# Reshaping a nanobody's loops against a MinC domain

Our starting design is a 126-residue nanobody that sits with all three binding loops, CDR1 to CDR3, against a MinC C-terminal domain-containing protein, a septum formation inhibitor from Campylobacterales.

Target: MKVKQYSVKVFEINIESQSSFLTFMDKNIIMLKHYLIYLRGEITPAIEEYLNKNDITYTTRLSLSDTKHQDLVLKQSDLKIIDEIVRSGQDIKVASDLLILNRVNSGAKLQVEGNLIITGVVDGMIFCNGDFMLVKTSSKAMIVFNGVEIDGSLLQNKFNKIIFNGDEIIVTPIAKEPKWA

Starting nanobody: QVQLVESGGGLVQAGGSLRLSCAASGRTFNVFAMGWFRQAPGKEREIVGAIRNGVDKTYYADSVRGRVTISRDYAQNTVYLQMNSLKPEDTAVYYCAAMLRRPKYDTYSEEEFNYWGQGTQVTVSS

This is the structural model for those sequences.
């Protein structure tokens, strides 16, 4: 018998209704596949089918320590959503995961501790310390991912999935462009 | 090619406060994290805390949690360690360090830090 111990990031989701849960999951599925999902509330057959169909790693049983551990655990990470253009001169700092549903203009700066998805074209500067990014950049963009500047010429004209796997940074173009808007 | 210079050490009475500064030169704000370590006489060097580049996410060792704060001034290229409610056991040489890239296991182990300052002495009298 072999035993390994390691730590993972967890999304805790309180299911208030089937429809709100499925809507949330549909909007965030790409990001959520990289986490262990802790589900609280009623898991309906439709929810269970969705989770199995999409190979979501989840648990309903997670034992947390007492109040002392709550003080040591940072605030539950939330997903921040920006549904507007990030304009020149803005310096956006986010401690959580970030989803931007628009473009990032030249002269804008993003500083993200979590994972980052941007559906529009990035012309500005990105500093991201998450496990992955999904971005499409122009030649104007500057990206620093986990302390490493990514050569913009490797990213041009395509959406790229950029992953830190614990050892290296892997840049993979998406073979079929997503239809965001 | 990062150079780190600590300052602000000295003698302080128990219960007092002290702010240490770490002036950085070179490409310091393209690093993954900055850390503060300390080494008391006859003991192993230990982490005090760290701050990640960007949103300034912080980590503090249990022995100092609630008594210290790490912050950055990007314009002056400086990292600070504010220490409050100082105790005689906080007496040590304090070191600033830089971590160039994210470590495999997201740890702040001493071996993951690439550049080190020369240290500044903090002495807490009873």
């Amino acid at each position: 018998m072999k035993v390994k111990q390691y730590s993972v990031k967890v999304f805790e989701i309180n299911i208030e209704s089937q429809s709100s849960f499925l809507t949330f999951m549909d909007k965030n599925i790409i990001m959520l596949k990289h986490y262990l999902i802790y589900l609280r509330g009623e898991i309906t057959p439709a929810i269970e089918e969705y989770l199995n169909k999409n190979d979501i790693t989840y648990t309903t049983r997670l034992s947390l320590s007492d109040t002392k551990h709550q003080d040591l655990v940072l605030k539950q990470s939330d997903l921040k959503i920006i549904d507007e253009i990030v304009r020149s001169g803005q310096d956006i700092k986010v401690a959580s995961d970030l989803l931007i549903l628009n473009r990032v203009n030249s002269g804008a700066k993003l500083q993200v501790e979590g994972n980052l998805i941007i559906t529009g074209v990035v012309d500005g500067m990105i500093f991201c310390n998450g496990d992955f990014m999904l971005v499409k950049t122009s030649s104007k963009a500057m990206i620093v991912f986990n302390g490493v500047e990514i050569d913009g010429s490797l990213l041009q004209n395509k959406f790229n999935k950029i992953i830190f796997n614990g050892d290296e940074i892997i840049v993979t173009p998406i073979a079929k462009e997503p239809k965001w808007a | 090619q990062v150079q780190l210079v600590e300052s602000g050490g000295g003698l302080v009475q128990a219960g007092g406060s002290l702010r240490l500064s770490c002036a950085a030169s070179g490409r310091t704000f393209n690093v993954f994290a900055m850390g503060w370590f300390r080494q008391a006489p006859g003991k192993e060097r230990e982490i005090v805390g760290a701050i990640r580049n960007g949103v300034d996410k912080t980590y503090y060792a249990d022995s100092v949690r609630g008594r210290v704060t790490i912050s950055r001034d990007y314009a002056q290229n400086t990292v600070y360690l504010q220490m409050n409610s100082l105790k005689p056991e906080d007496t040590a040489v304090y070191y600033c360090a830089a971590m160039l890239r994210r470590p495999k296991y997201d740890t702040y182990s001493e071996e993951e830090f690439n550049y080190w300052g020369q240290g500044t002495q903090v002495t807490v009298s009873s």

Numbering is sequential along each chain, not by an antibody scheme. All structures and effects on binding here come from computation, not experiment.

In CDR1, F32 rests against target N129 and N146. In CDR2, R52 forms a salt bridge with target E113, N53 makes a backbone hydrogen bond to target N129, and V55 and K57 lie alongside. In CDR3, R102 pairs with target D131 and hydrogen-bonds to target G130 and N146, while K104 pairs with target D167.

Each variant makes replacements in the nanobody and is compared with the best design so far, the incumbent.

## E112Y

We begin with E112Y in CDR3, which is predicted to diminish binding. The glutamate has no lasting contact with the target, yet with tyrosine the nanobody cannot be placed reliably. The contacts offer no explanation.

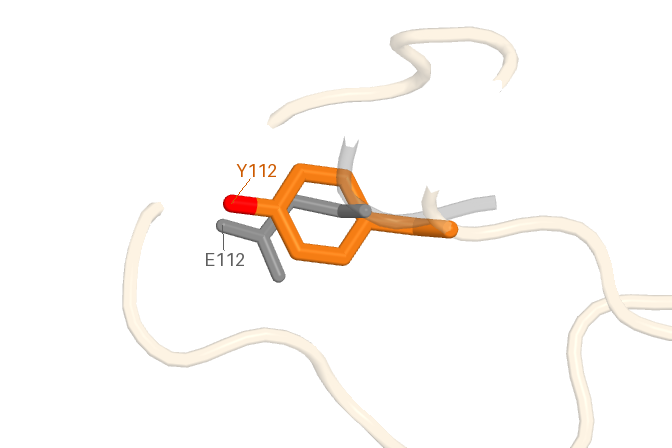
E112Y, with no target residue near enough to draw; close-ups show old side chains in gray, new ones in orange and target residues in blue. These views use one predicted model apiece and draw its polar contacts as dashes; the discussion ignores those that don't recur across predictions.

## F32T and L100M

F32T in CDR1 with L100M in CDR3 comes out behind in the prediction. F32 lies against target N129 and N146, whereas L100 only grazes target G147. The variant's placement is uncertain. Threonine may be too small to stand in for the ring, though either replacement could be responsible.

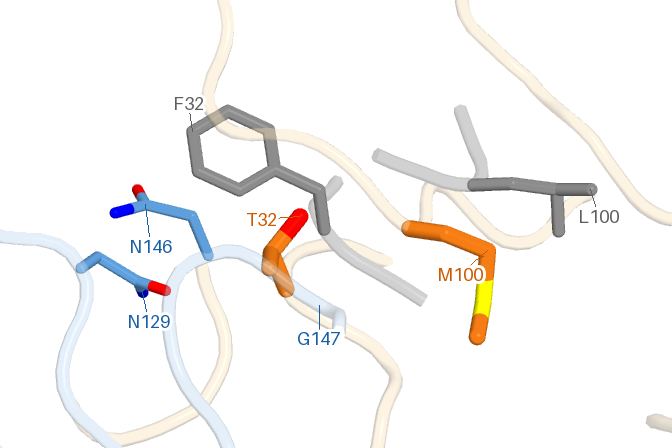
F32T and L100M with target N129, N146 and G147.

## V31A

V31A in CDR1 is predicted to be harmless, with no clear gain. Valine makes no persistent contact and alanine merely brushes target G147, so little seems to depend on this side chain. We keep the incumbent.

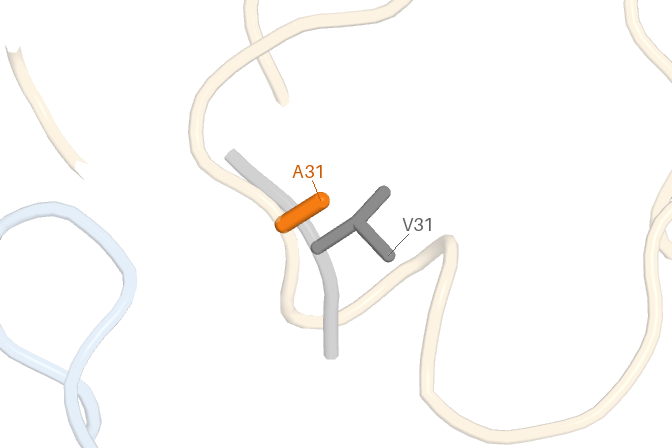
V31A, with no target residue near enough to draw.

## G54N and R101F

Combine G54N in CDR2 with R101F in CDR3, and predicted affinity falls. G54 skims target K93 and Q111, and R101 skims target N146. No dependable binding arrangement emerges, and those faint contacts cannot tell us why.

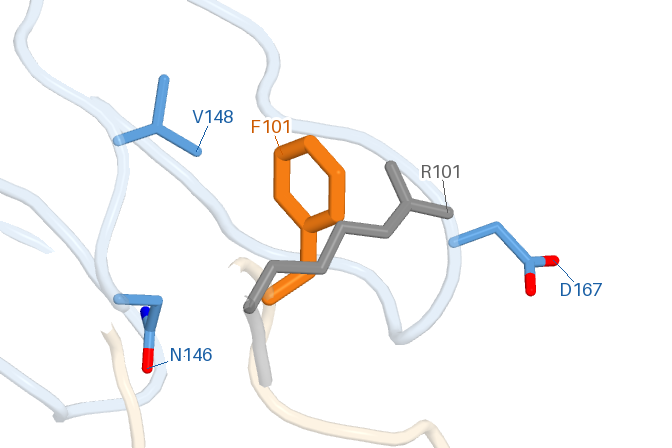
R101F with target N146, V148 and D167.

## F32H and G54L

The variant carrying F32H and G54L is inferior by the score. Histidine offers target N129 and N146 a smaller, more polar ring, while leucine adds bulk near target Q111. Without a trustworthy model of the complex, we cannot separate their effects.

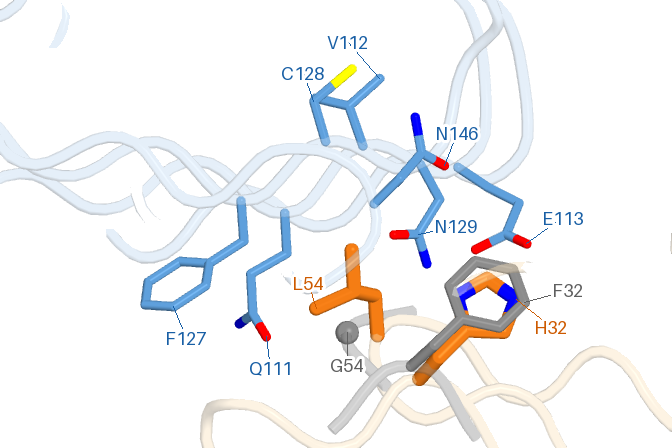
G54L and F32H with target Q111, V112, E113, F127, C128, N129 and N146.

## F32Y and G54F

Together, F32Y and G54F are predicted to be harmful. One adds a hydroxyl to the ring beside target N129 and N146, and the other puts a ring where there was no side chain. Crowding is possible, but the new contacts remain unresolved.

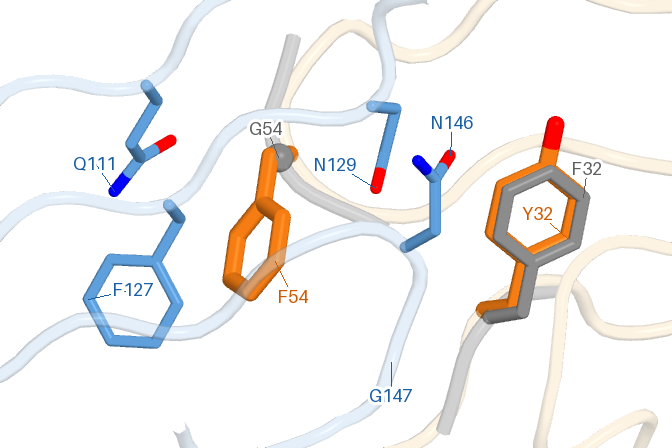
F32Y and G54F with target Q111, F127, N129, N146 and G147.

## F29W and G54I

F29W in CDR1 with G54I in CDR2 is predicted to boost binding. F29 makes no regular contact, but tryptophan reaches target F127, M142 and V144. Isoleucine turns glycine's glancing touch into close contact with target Q111, V112, F127, C128 and N129. Nearby, the nanobody's V55 gives up target Q111 and V112, and N53 trades its backbone hydrogen bond to target N129 for one through its side chain.

Both new side chains cover nonpolar surface on the target's strands, which plausibly explains their joint benefit. This variant becomes the incumbent.

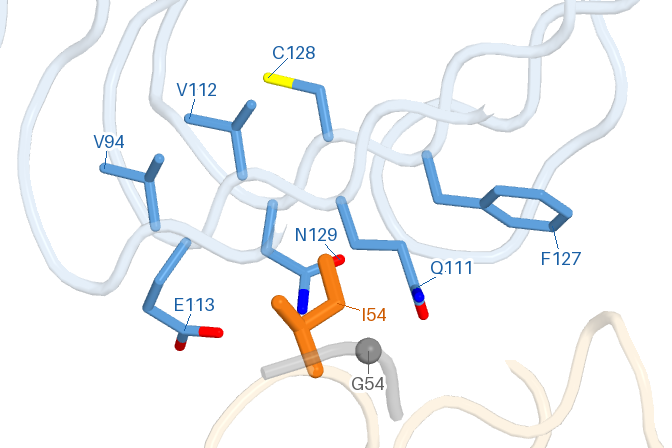
G54I with target V94, Q111, V112, E113, F127, C128 and N129.

## F32Y and I54E

With F32Y and I54E, predicted affinity falls sharply, and the nanobody has no well-defined position. F32 sits against target N129 and N146, and I54 against target V112 and F127. Burying a charge in isoleucine's place would probably be costly, although tyrosine may contribute too.

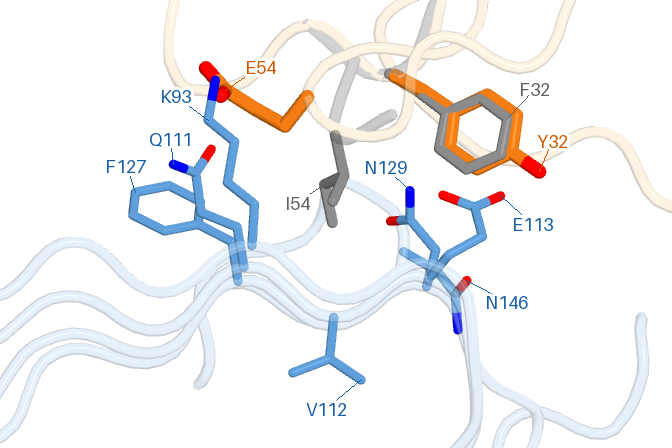
I54E and F32Y, laid onto the earlier design's pose, with target K93, Q111, V112, E113, F127, N129 and N146.

## R101Y and R102P

R101Y and R102P in CDR3 come out far behind in the prediction. In the incumbent, R101 leans on target V148, while R102 pairs with target D131, touches target F164 and hydrogen-bonds to the target backbone at N129, G130 and N146. The variant finds no convincing fit. Proline has neither a charge nor a backbone NH, so it probably dismantles that network, but it is not tested alone.

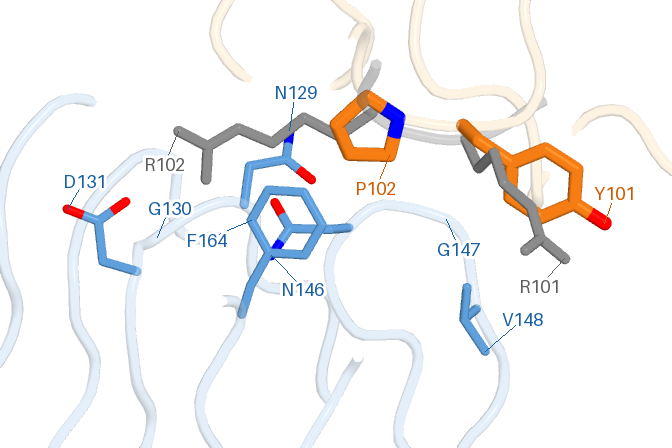
R102P and R101Y, laid onto the earlier design's pose, with target N129, G130, D131, N146, G147, V148 and F164.

## W29F and N53D

W29F with N53D leaves predicted affinity about level. Phenylalanine loses tryptophan's contacts with target F127, M142 and V144, and aspartate loses the hydrogen bond to target N129, as does the nanobody's R102. Its N30, however, now meets target F127, perhaps compensating. This hints that I54 supplies much of the earlier gain. The incumbent stays, with W29 and N53.

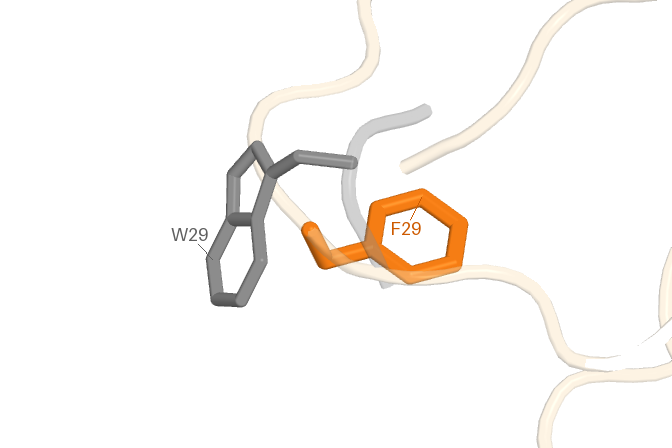
W29F, with the old binder laid onto the new pose and no target residue near enough to draw.

## I54E and K104L

The pairing of I54E and K104L is greatly inferior by the score. It puts a charge at isoleucine's largely nonpolar site and removes the lysine that touches target G166 and pairs with target D167. No reliable complex is modelled, and either loss could account for that.

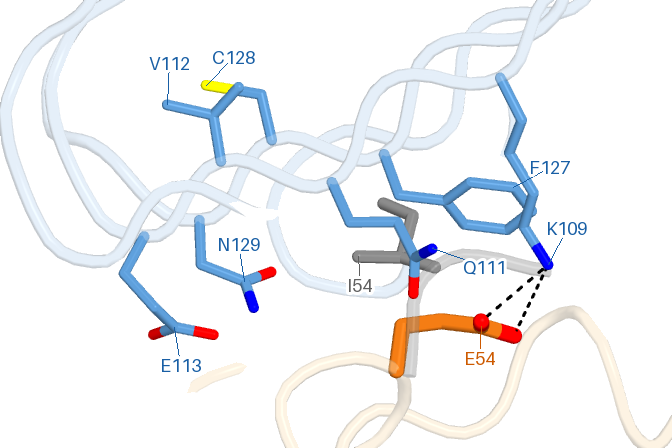
I54E with target K109, Q111, V112, E113, F127, C128 and N129.

## I54N and R101Y

I54N with R101Y is predicted to diminish binding severely. Asparagine is a polar substitute for the isoleucine against target V112 and F127, and tyrosine replaces the arginine beside target V148. The binding arrangement becomes uncertain. Even an uncharged polar group may suit position 54 poorly, but R101Y clouds that inference.

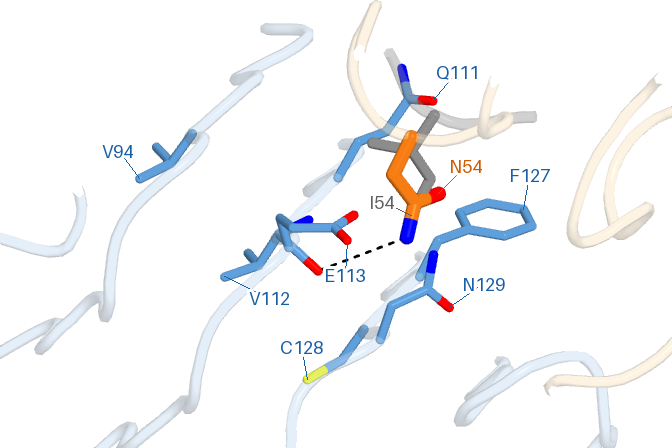
I54N with target V94, Q111, V112, E113, F127, C128 and N129.

## N30G and P103S

N30G in CDR1 and P103S in CDR3 come out ahead in the prediction. N30 brushes target V144 and G147, and glycine brushes only the latter. Serine, like proline, just reaches target F164, and the nanobody's R102 loses its hydrogen bond to the backbone of target N129. These contacts do not explain the gain, though greater backbone freedom might let the loops settle. Both replacements join the incumbent.

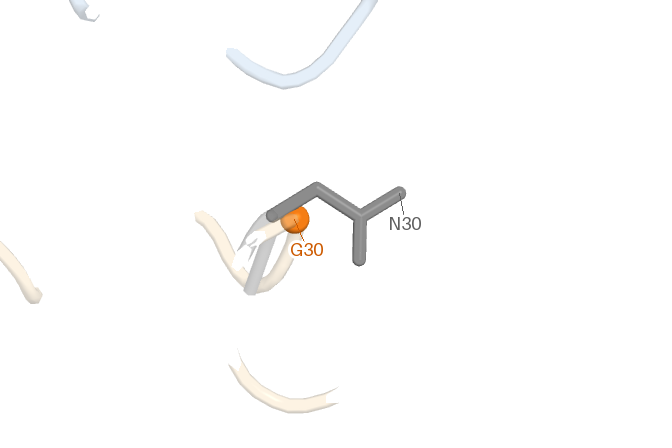
N30G, with the old binder laid onto the new pose and no target residue near enough to draw.

## D106S

On its own, D106S in CDR3 is predicted to be very harmful. Neither aspartate nor serine holds a contact with the target. But look two residues back: the nanobody's K104 loses its contact and salt bridge with target D167. D106 may hold the loop in a shape that presents this lysine, so a residue can matter without touching the target.

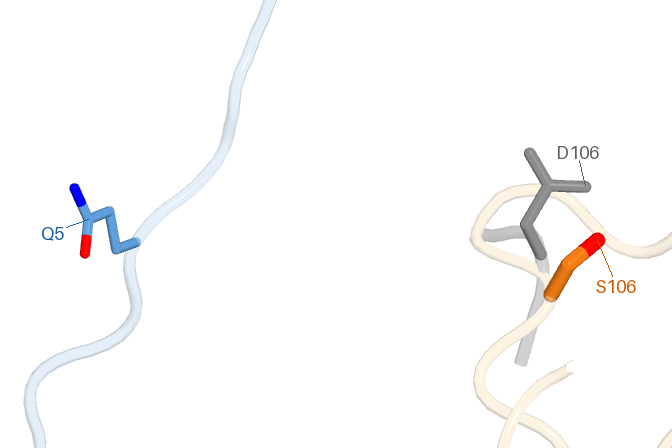
D106S with target Q5.

## R52Y and D106S

When R52Y in CDR2 accompanies D106S, predicted affinity drops steeply. Tyrosine cannot reproduce arginine's salt bridge with target E113, and the variant cannot be positioned with confidence. Since D106S alone is already costly, we cannot isolate what R52 is worth.

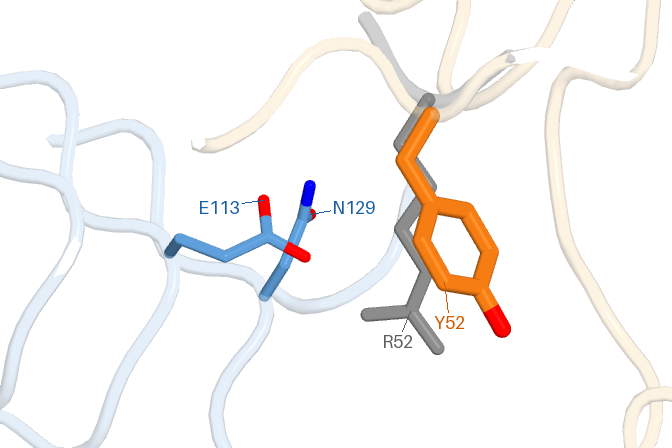
R52Y, laid onto the earlier design's pose, with target E113 and N129.

## Y105N

Y105N in CDR3 is superior by the score. Tyrosine has no sustained contact, whereas the asparagine residue forms a backbone-to-backbone hydrogen bond with target G166. The nanobody's K104 loses contact with that glycine, and R102 gains another hydrogen bond to target N146. Because the bond at 105 uses the main chain, the smaller side chain probably helps by letting the loop reposition. We carry it forward.

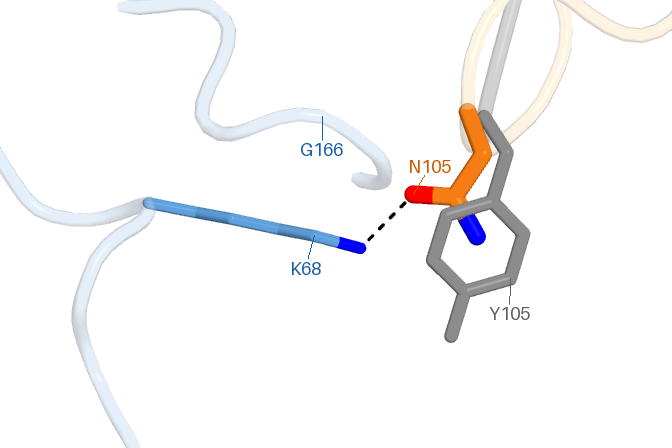
Y105N, with the old binder laid onto the new pose, and target K68 and G166.

## The resulting design

The best design carries F29W, N30G, G54I, P103S and Y105N. It comes out far ahead of the start in the prediction, with a confidently modelled interface.

Final nanobody: QVQLVESGGGLVQAGGSLRLSCAASGRTWGVFAMGWFRQAPGKEREIVGAIRNIVDKTYYADSVRGRVTISRDYAQNTVYLQMNSLKPEDTAVYYCAAMLRRSKNDTYSEEEFNYWGQGTQVTVSS

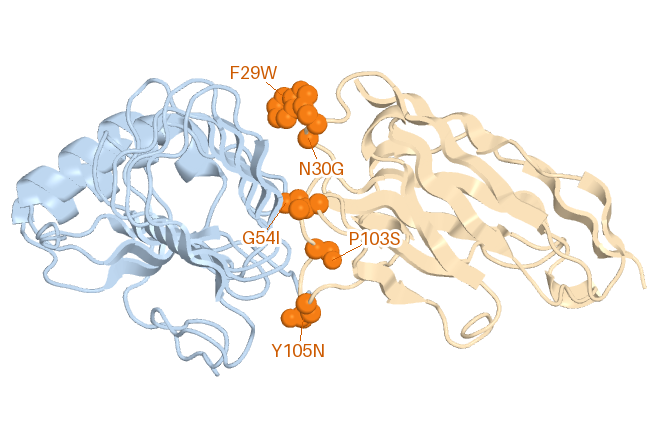
The whole final complex, with the target in pale blue, the binder in pale orange and side chains that differ from the start as orange spheres.

## What this target wants

The predictions favor nonpolar cover for the target's strands: isoleucine at binder position 54, against target Q111, V112 and F127, and, less critically, tryptophan at 29, against target F127 and M142. Greasiness is no guarantee, since variants with leucine or phenylalanine at 54 fall behind, albeit with F32 also replaced.

Along the target's loops, they favor positive charges and hydrogen bonds: binder R52 at target E113, R102 at target G130, D131 and N146, and K104 beside target D167. Binder F32 stays against target N129 and N146, and R101 against target G147 and V148. The favored loops also have small residues at 30 and 103, asparagine at 105 and aspartate at 106.

The clearest predicted liabilities are D106S and E112Y, each tested alone and each outside the direct contacts. Polar residues at 54 and replacements of F32, R52, R101, R102 or K104 also look best avoided, though that evidence comes only from paired changes.